# Mutations in a nanobody directed at interleukin-20

Target, interleukin-20: MKGFGLAFGLFSAVGFLLWTPLTGLKTLHLGSCVITANLQAIQKEFSEIRDSVQAEDTNIDIRILRTTESLKDIKSLDRCCFLRHLVRFYLDRVFKVYQTPDHHTLRKISSLANSFLIIKKDLSVCHSHMACHCGEEAMEKYNQILSHFIELELQAAVVKALGELGILLRWMEEML

Starting nanobody (VHH): EVQLVESGGGLVQAGGSLRLSCVASGISLENSTNAWYRQPPGNERDWVATIYKTRTLYADSVKGRFTVSRDNAKNTLYLQMNSLEPEDTATYYCWDFKGKIWGQGTLVTVSS

Co-folded model of the target and the binder:
């Protein structure tokens, strides 16, 4: 039965195609706020530029993202607000500002920015539904990040913050 | 007592300007990081601007319209707000990083 083998092969190919996109989306729990993101794809995109960006950072003994060890250390209700501010910070002060002559790196940063825009939109929905409250803890920790950032020269701060993106991605992964 | 006191809020028409002041007492703003935040009615407190020495950062929604500055002799932080829009309606708070304190807020209402 030649047709039986072909039908089986087509079924397997279709199942693979349908499964792959769905397995990339994960659910993040930020207190009452629940969003989806493909963190593994974002981590893969960053890994392709991480070493080159971190090699540009001459201030290796200083860290901008040092206000907490984990999002779990922040009150559950405040996690959404802290992440929302930090996602906007990366979009507006890091991805948009970073300059390089390397087209490959620019394409990866554009892809990271697009992923962060989706995350920002989802966090904004949580905010509009009152699931994203800004307590003093979230605001204080965000102020510390801004203070660490502004205390460096702009180009140095942008390079360092971009090199530290892996820290933010690990914090988000802990919310799965 | 250490405190920050905001002033200069009020009612202004769209397209208008206001200058907010934040006077510190009991602590010096010099060599500290200062920020302005705003809380629209019924919403969360949101970042506006930060200043450290001569360096400034602005939220995208206010960049080009707002200017943060500091007068160390007067121990006063300022926010110059130009081309105001109804979406700028909020209570504005100042923050001092060294003292880890907020002010009480000043209300800005922008009418269309």
């Amino acid at each position: 039965m030649k047709g039986f083998g072909l039908a089986f092969g087509l079924f397997s190919a279709v199942g693979f195609l349908l499964w792959t996109p769905l397995t990339g989306l994960k659910t993040l729990h930020l207190g009452s706020c629940v969003i989806t993101a493909n963190l593994q794809a974002i981590q893969k995109e960053f890994s392709e530029i991480r070493d080159s960006v971190q090699a540009e950072d001459t201030n290796i003994d200083i860290r901008i993202l040092r206000t907490t060890e984990s999002l779990k250390d922040i009150k559950s209700l405040d996690r959404c607000c802290f992440l929302r501010h930090l996602v906007r910070f990366y979009l507006d002060r890091v991805f948009k500002v970073y300059q390089t002559p390397d087209h490959h790196t620019l394409r990866k940063i554009s892809s990271l920015a697009n992923s962060f825009l989706i995350i920002k939109k989802d966090l904004s929905v949580c905010h509009s539904h009152m699931a994203c409250h800004c307590g003093e803890e979230a605001m204080e920790k965000y102020n510390q990040i801004l203070s660490h950032f502004i205390e460096l020269e702009l180009q140095a701060a942008v390079v360092k913050a971009l090199g530290e993106l892996g820290i933010l991605l690990r914090w988000m992964e802990e919310m799965l | 007592e250490v405190q920050l006191v905001e002033s200069g809020g009020g009612l202004v028409q769209a397209g208008g300007s206001l200058r907010l002041s934040c006077v510190a007492s009991g602590i010096s703003l010099e060599n500290s990081t200062n920020a302005w935040y705003r809380q629209p009615p019924g919403n969360e407190r949101d970042w506006v601007a930060t200043i450290y020495k001569t360096r400034t950062l602005y939220a995208d929604s206010v960049k080009g319209r707002f200017t943060v500055s500091r007068d160390n002799a007067k121990n006063t932080l300022y926010l110059q707000m130009n081309s105001l829009e109804p979406e700028d309606t909020a209570t504005y708070y100042c923050w001092d990083f060294k003292g880890k304190i907020w002010g009480q807020g000043t209300l800005v209402t922008v009418s269309s």

The site centres on a helical stretch of the target from M139 to E151 and the loop that follows, with H85 and R93 contributing from another helical segment. The nanobody's CDR2 gathers around target I150, while CDR1, CDR3 and several framework residues lie along the helix. Numbering is sequential along each chain and follows no antibody scheme. All structures and effects on binding described here are computed, not measured.

Each variant is compared with its parent, the best design up to that point.

## L57R

Predicted binding is reduced by L57R in CDR2. The leucine rests against target F149 and I150, whereas the arginine variant cannot be placed reliably. A charged group probably suits this hydrophobic patch poorly.

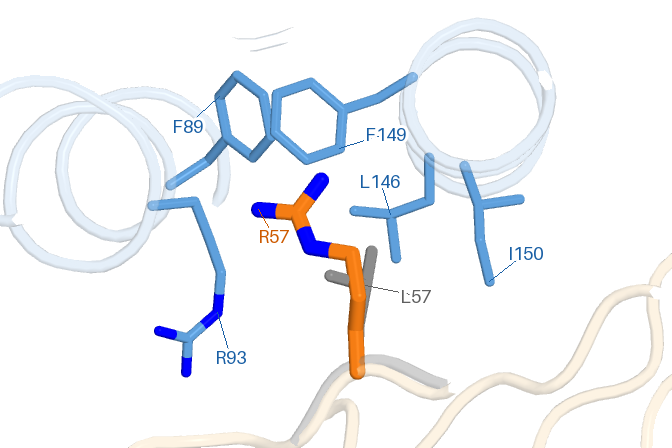
L57R laid onto the parent's pose, with the old side chain gray, the new one orange, and target residues including R93, F149 and I150 blue. Here and below, any dashes link polar atoms that lie close in one sampled model; some don't hold up in repeat predictions, and the text doesn't count them.

## Y52H

Y52H, also in CDR2, reduces predicted binding. The tyrosine lies against target I150 and E151, and with histidine no dependable complex emerges. The smaller, more polar ring may cover this surface less well.

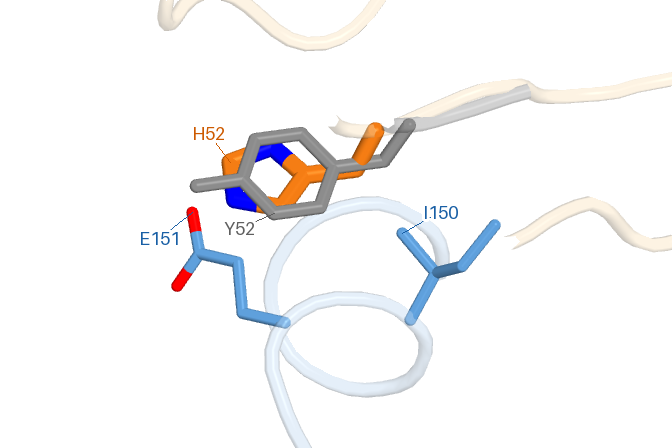
Y52H beside target I150 and E151.

## R55Y

With R55Y in CDR2, predicted binding is reduced. The arginine hydrogen-bonds to the backbone of target I150 and E151, touches L152 and forms a salt bridge with E153. The variant's placement is uncertain, plausibly because tyrosine lacks the charge and multiple hydrogen-bond donors that suit the end of a helix.

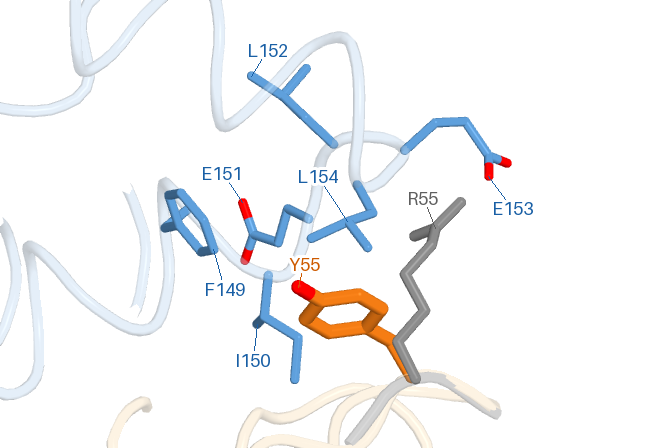
R55Y laid onto the parent's pose, with target F149 through L154.

## Y52G

Removing the side chain through Y52G reduces predicted binding. Glycine leaves nothing to cover target I150 and E151 and may also loosen CDR2. The modelled nanobody has no well-defined position.

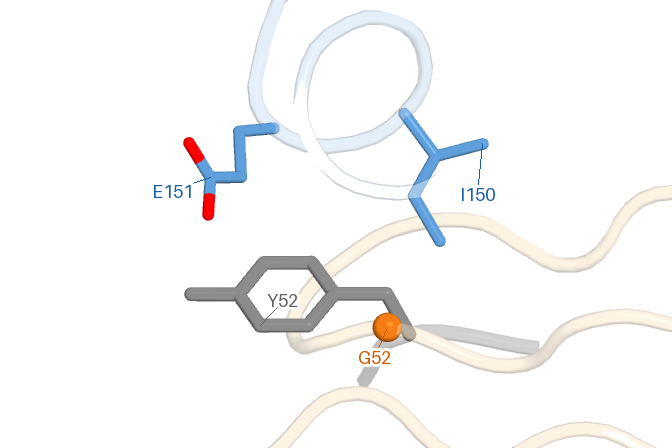
Y52G with target I150 and E151.

## Y52R

Predicted binding is also reduced by Y52R. Although arginine could in principle pair with target E151, no reliable complex is obtained. A flexible, charged chain seems a poor substitute for a ring against target I150.

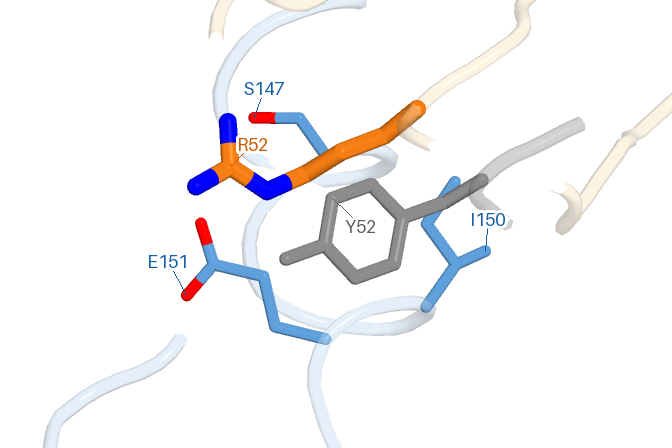
Y52R near target S147, I150 and E151.

## T33V

T33V in CDR1 greatly improves predicted binding and is carried forward. Threonine touches only target S147, while valine also reaches I150 and E151. Exchanging a hydroxyl for a methyl group preserves size and probably gives target I150 a better nonpolar neighbour. Elsewhere, binder E44 gains a hydrogen bond to the backbone of target C134.

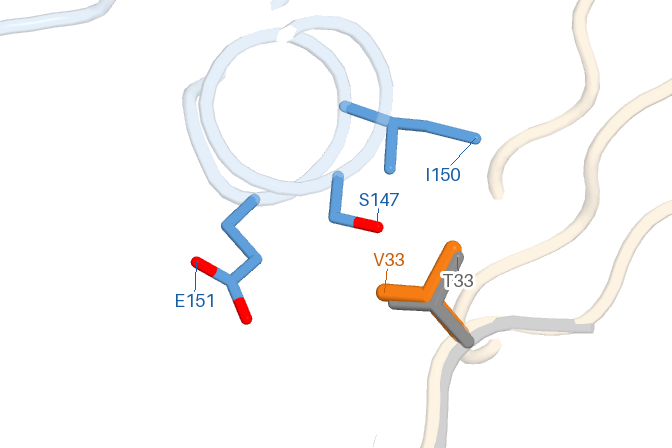
T33V with target S147, I150 and E151.

## Y52F

Y52F leaves predicted binding essentially unchanged, so the parent keeps tyrosine. Phenylalanine makes the same contacts with target I150 and E151, suggesting that the ring does the work and the hydroxyl adds little.

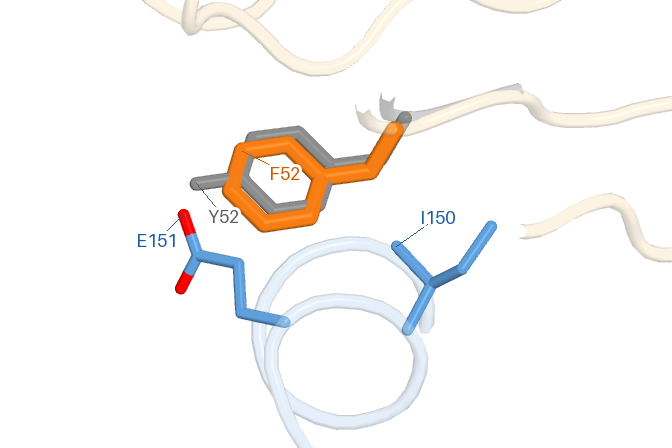
Y52F next to target I150 and E151.

## W95Y

In CDR3, W95Y reduces predicted binding. Tryptophan lies against target E140 and N143, but tyrosine holds no consistent contact, perhaps because its smaller ring cannot fill the space. Binder D46 also loses a hydrogen bond to target H85 and a salt bridge with target R88, while binder F97 shifts from target Q144 to N143.

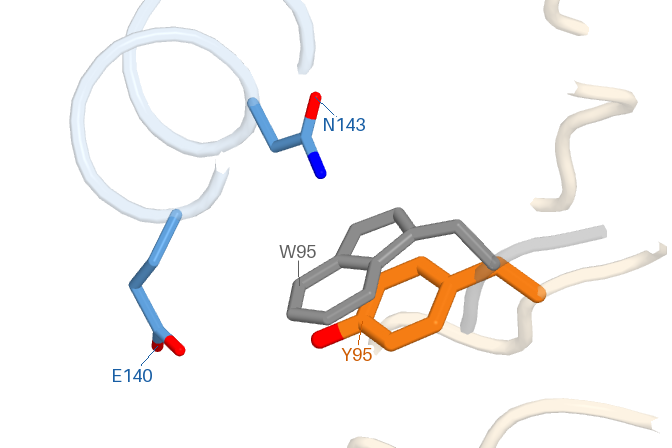
W95Y with target E140 and N143.

## R55Y in the V33 background

Repeated on the parent carrying V33, R55Y greatly reduces predicted binding. The arginine's bonds to the backbone of target I150 and E151 and its salt bridge with E153 give way to an unresolved interface. The added packing at binder position 33 apparently cannot compensate.

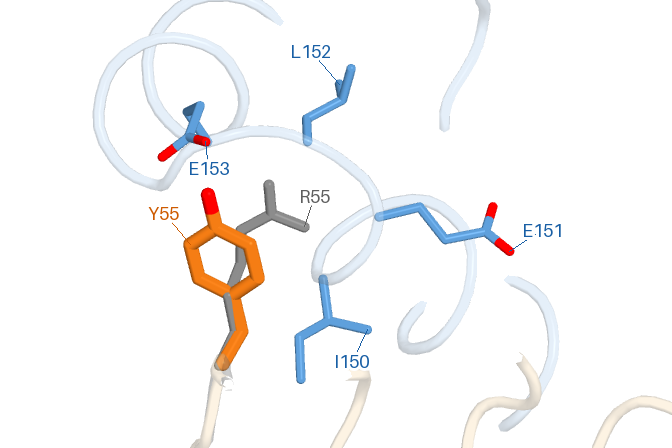
R55Y laid onto the parent's pose, with target I150, E151, L152 and E153.

## T50R

Predicted binding is sharply reduced by T50R in CDR2. Threonine touches target I150, and the arginine variant has no trustworthy placement. Burying a charge near target L146 and I150 is a likely cause.

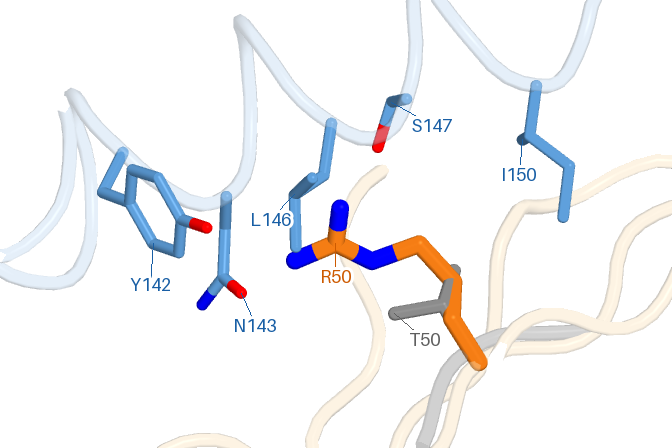
T50R laid onto the parent's pose, with target Y142, N143, L146, S147 and I150.

## T50I

With T50I, predicted binding is about the same, and the mutation is not retained. Isoleucine keeps the contact with target I150 and adds L146, while binder R55 gains a backbone bond to target L152. Losses may offset these gains: binder Y37 leaves target M139, and binder E44 loses its bond to target C134.

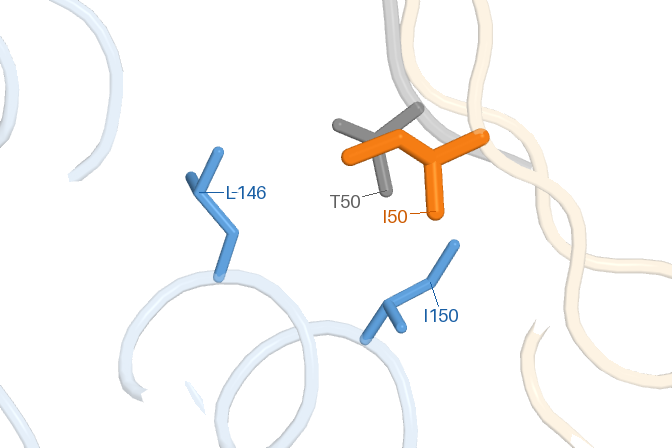
T50I beside target L146 and I150.

## Y52L

Y52L greatly reduces predicted binding. Without the ring against target I150 and E151, the complex is poorly defined. Hydrophobicity alone appears insufficient, since branched leucine lacks the flat face shared by tyrosine and phenylalanine.

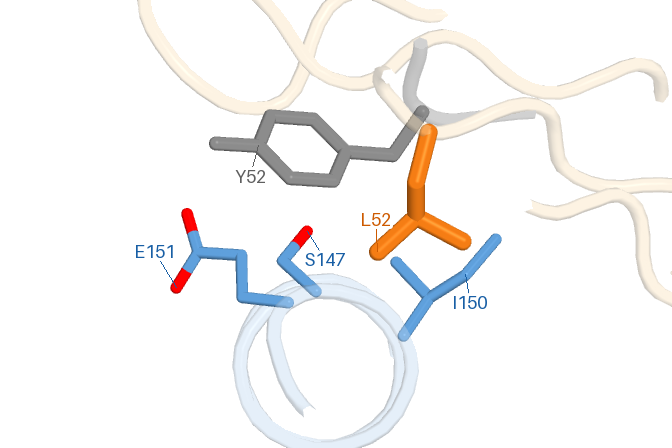
Y52L laid onto the parent's pose, with target S147, I150 and E151.

## T50Y

Predicted binding is improved by T50Y, which joins V33 in the parent. Threonine's contact with target I150 is replaced by packing against N143 and L146 and a hydrogen bond to N143. A ring with a polar tip plausibly suits this mixed surface. Binder R45 and R55 gain contacts with target M139 and L152, respectively, while binder Y37 and E44 lose their hydrogen bonds to target N143 and C134.

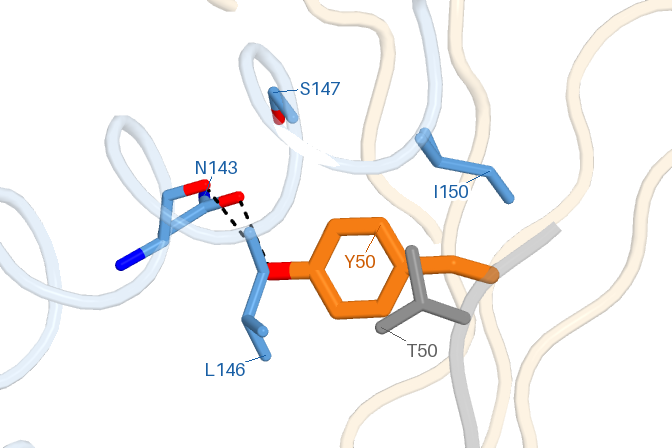
T50Y with target N143, L146, S147 and I150.

## F97K

F97K in CDR3 improves predicted binding and is kept. Phenylalanine rests on target Q144, S147 and H148, whereas lysine hydrogen-bonds to S147 and forms a salt bridge with E151. The amine likely complements this polar, acidic edge better than a ring does. Binder Y37 regains its hydrogen bond to target N143 as binder W95 loses its own.

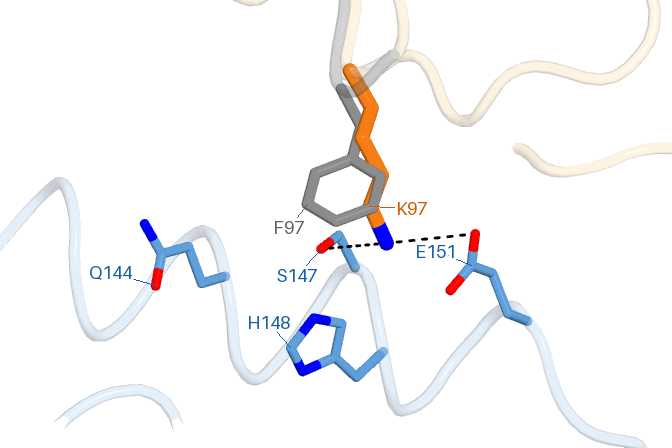
F97K with target Q144, S147, H148 and E151.

## Y50T

The reversion Y50T leaves predicted binding effectively unchanged, and tyrosine stays. Threonine returns to target I150, giving up the bond to N143 and contacts with L146 and S147. New hydrogen bonds from binder E44 to target H133 and binder D46 to target H85 may compensate. Tyrosine's advantage seems to fade once binder K97 is present.

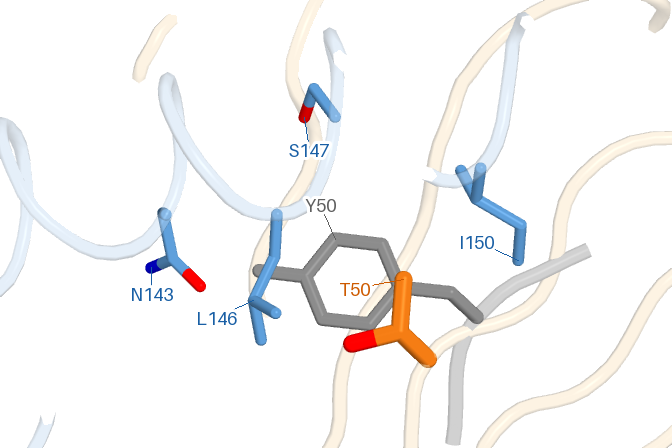
Y50T near target N143, L146, S147 and I150.

## Y52N

Predicted binding is greatly reduced by Y52N. The variant cannot be positioned with confidence, probably because a short polar amide cannot replace the ring over target I150 and E151.

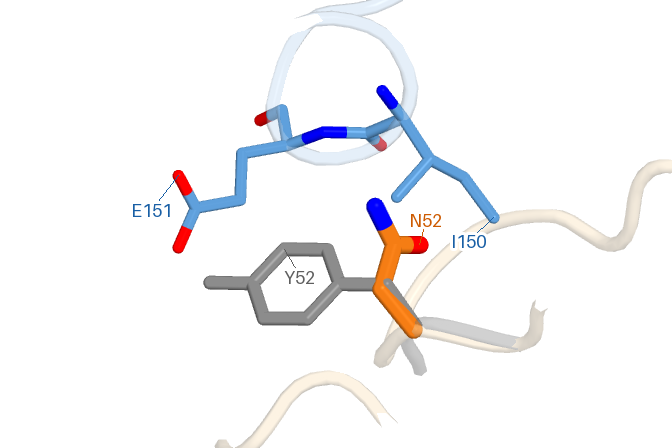
Y52N laid onto the parent's pose, with target I150 and E151.

## The design carrying T33V, T50Y and F97K

The best design combines these three mutations. Its interface is confidently modelled, and predicted binding is greatly improved over the starting nanobody.

Final sequence: EVQLVESGGGLVQAGGSLRLSCVASGISLENSVNAWYRQPPGNERDWVAYIYKTRTLYADSVKGRFTVSRDNAKNTLYLQMNSLEPEDTATYYCWDKKGKIWGQGTLVTVSS

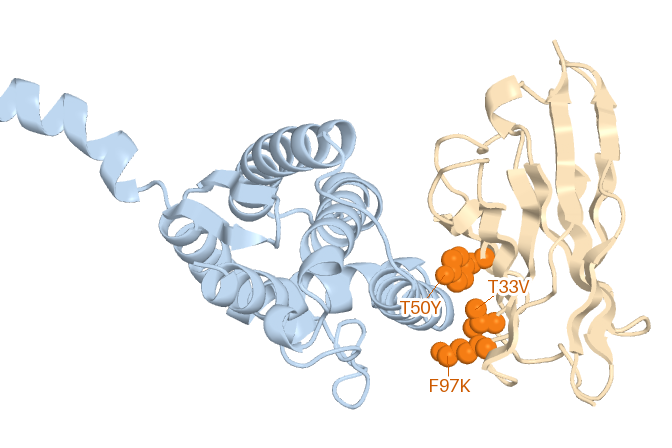
The whole final complex, with the target pale blue, the binder pale orange and side chains that differ from the start as orange spheres.

## What the predictions favor

The predictions favor nonpolar packing around target I150, bordered by polar partners. On the binder, this means valine at 33, the largest single gain, and tyrosine or phenylalanine at 52. Arginine at 55 bonds to the backbone where the target helix ends, and lysine at 97 pairs with target E151. Tryptophan at 95 and leucine at 57 are each preferred to the one alternative tried. Position 50 is more permissive, accepting threonine, isoleucine or tyrosine, with tyrosine's benefit depending on the rest of the design.

The changes to avoid are arginine at binder positions 50 or 57, tyrosine at 55 or 95, and loss of the six-membered aromatic ring at 52. Positive charge is favored where it meets the target's acidic edge, but not in place of the residues that cover its hydrophobic patch.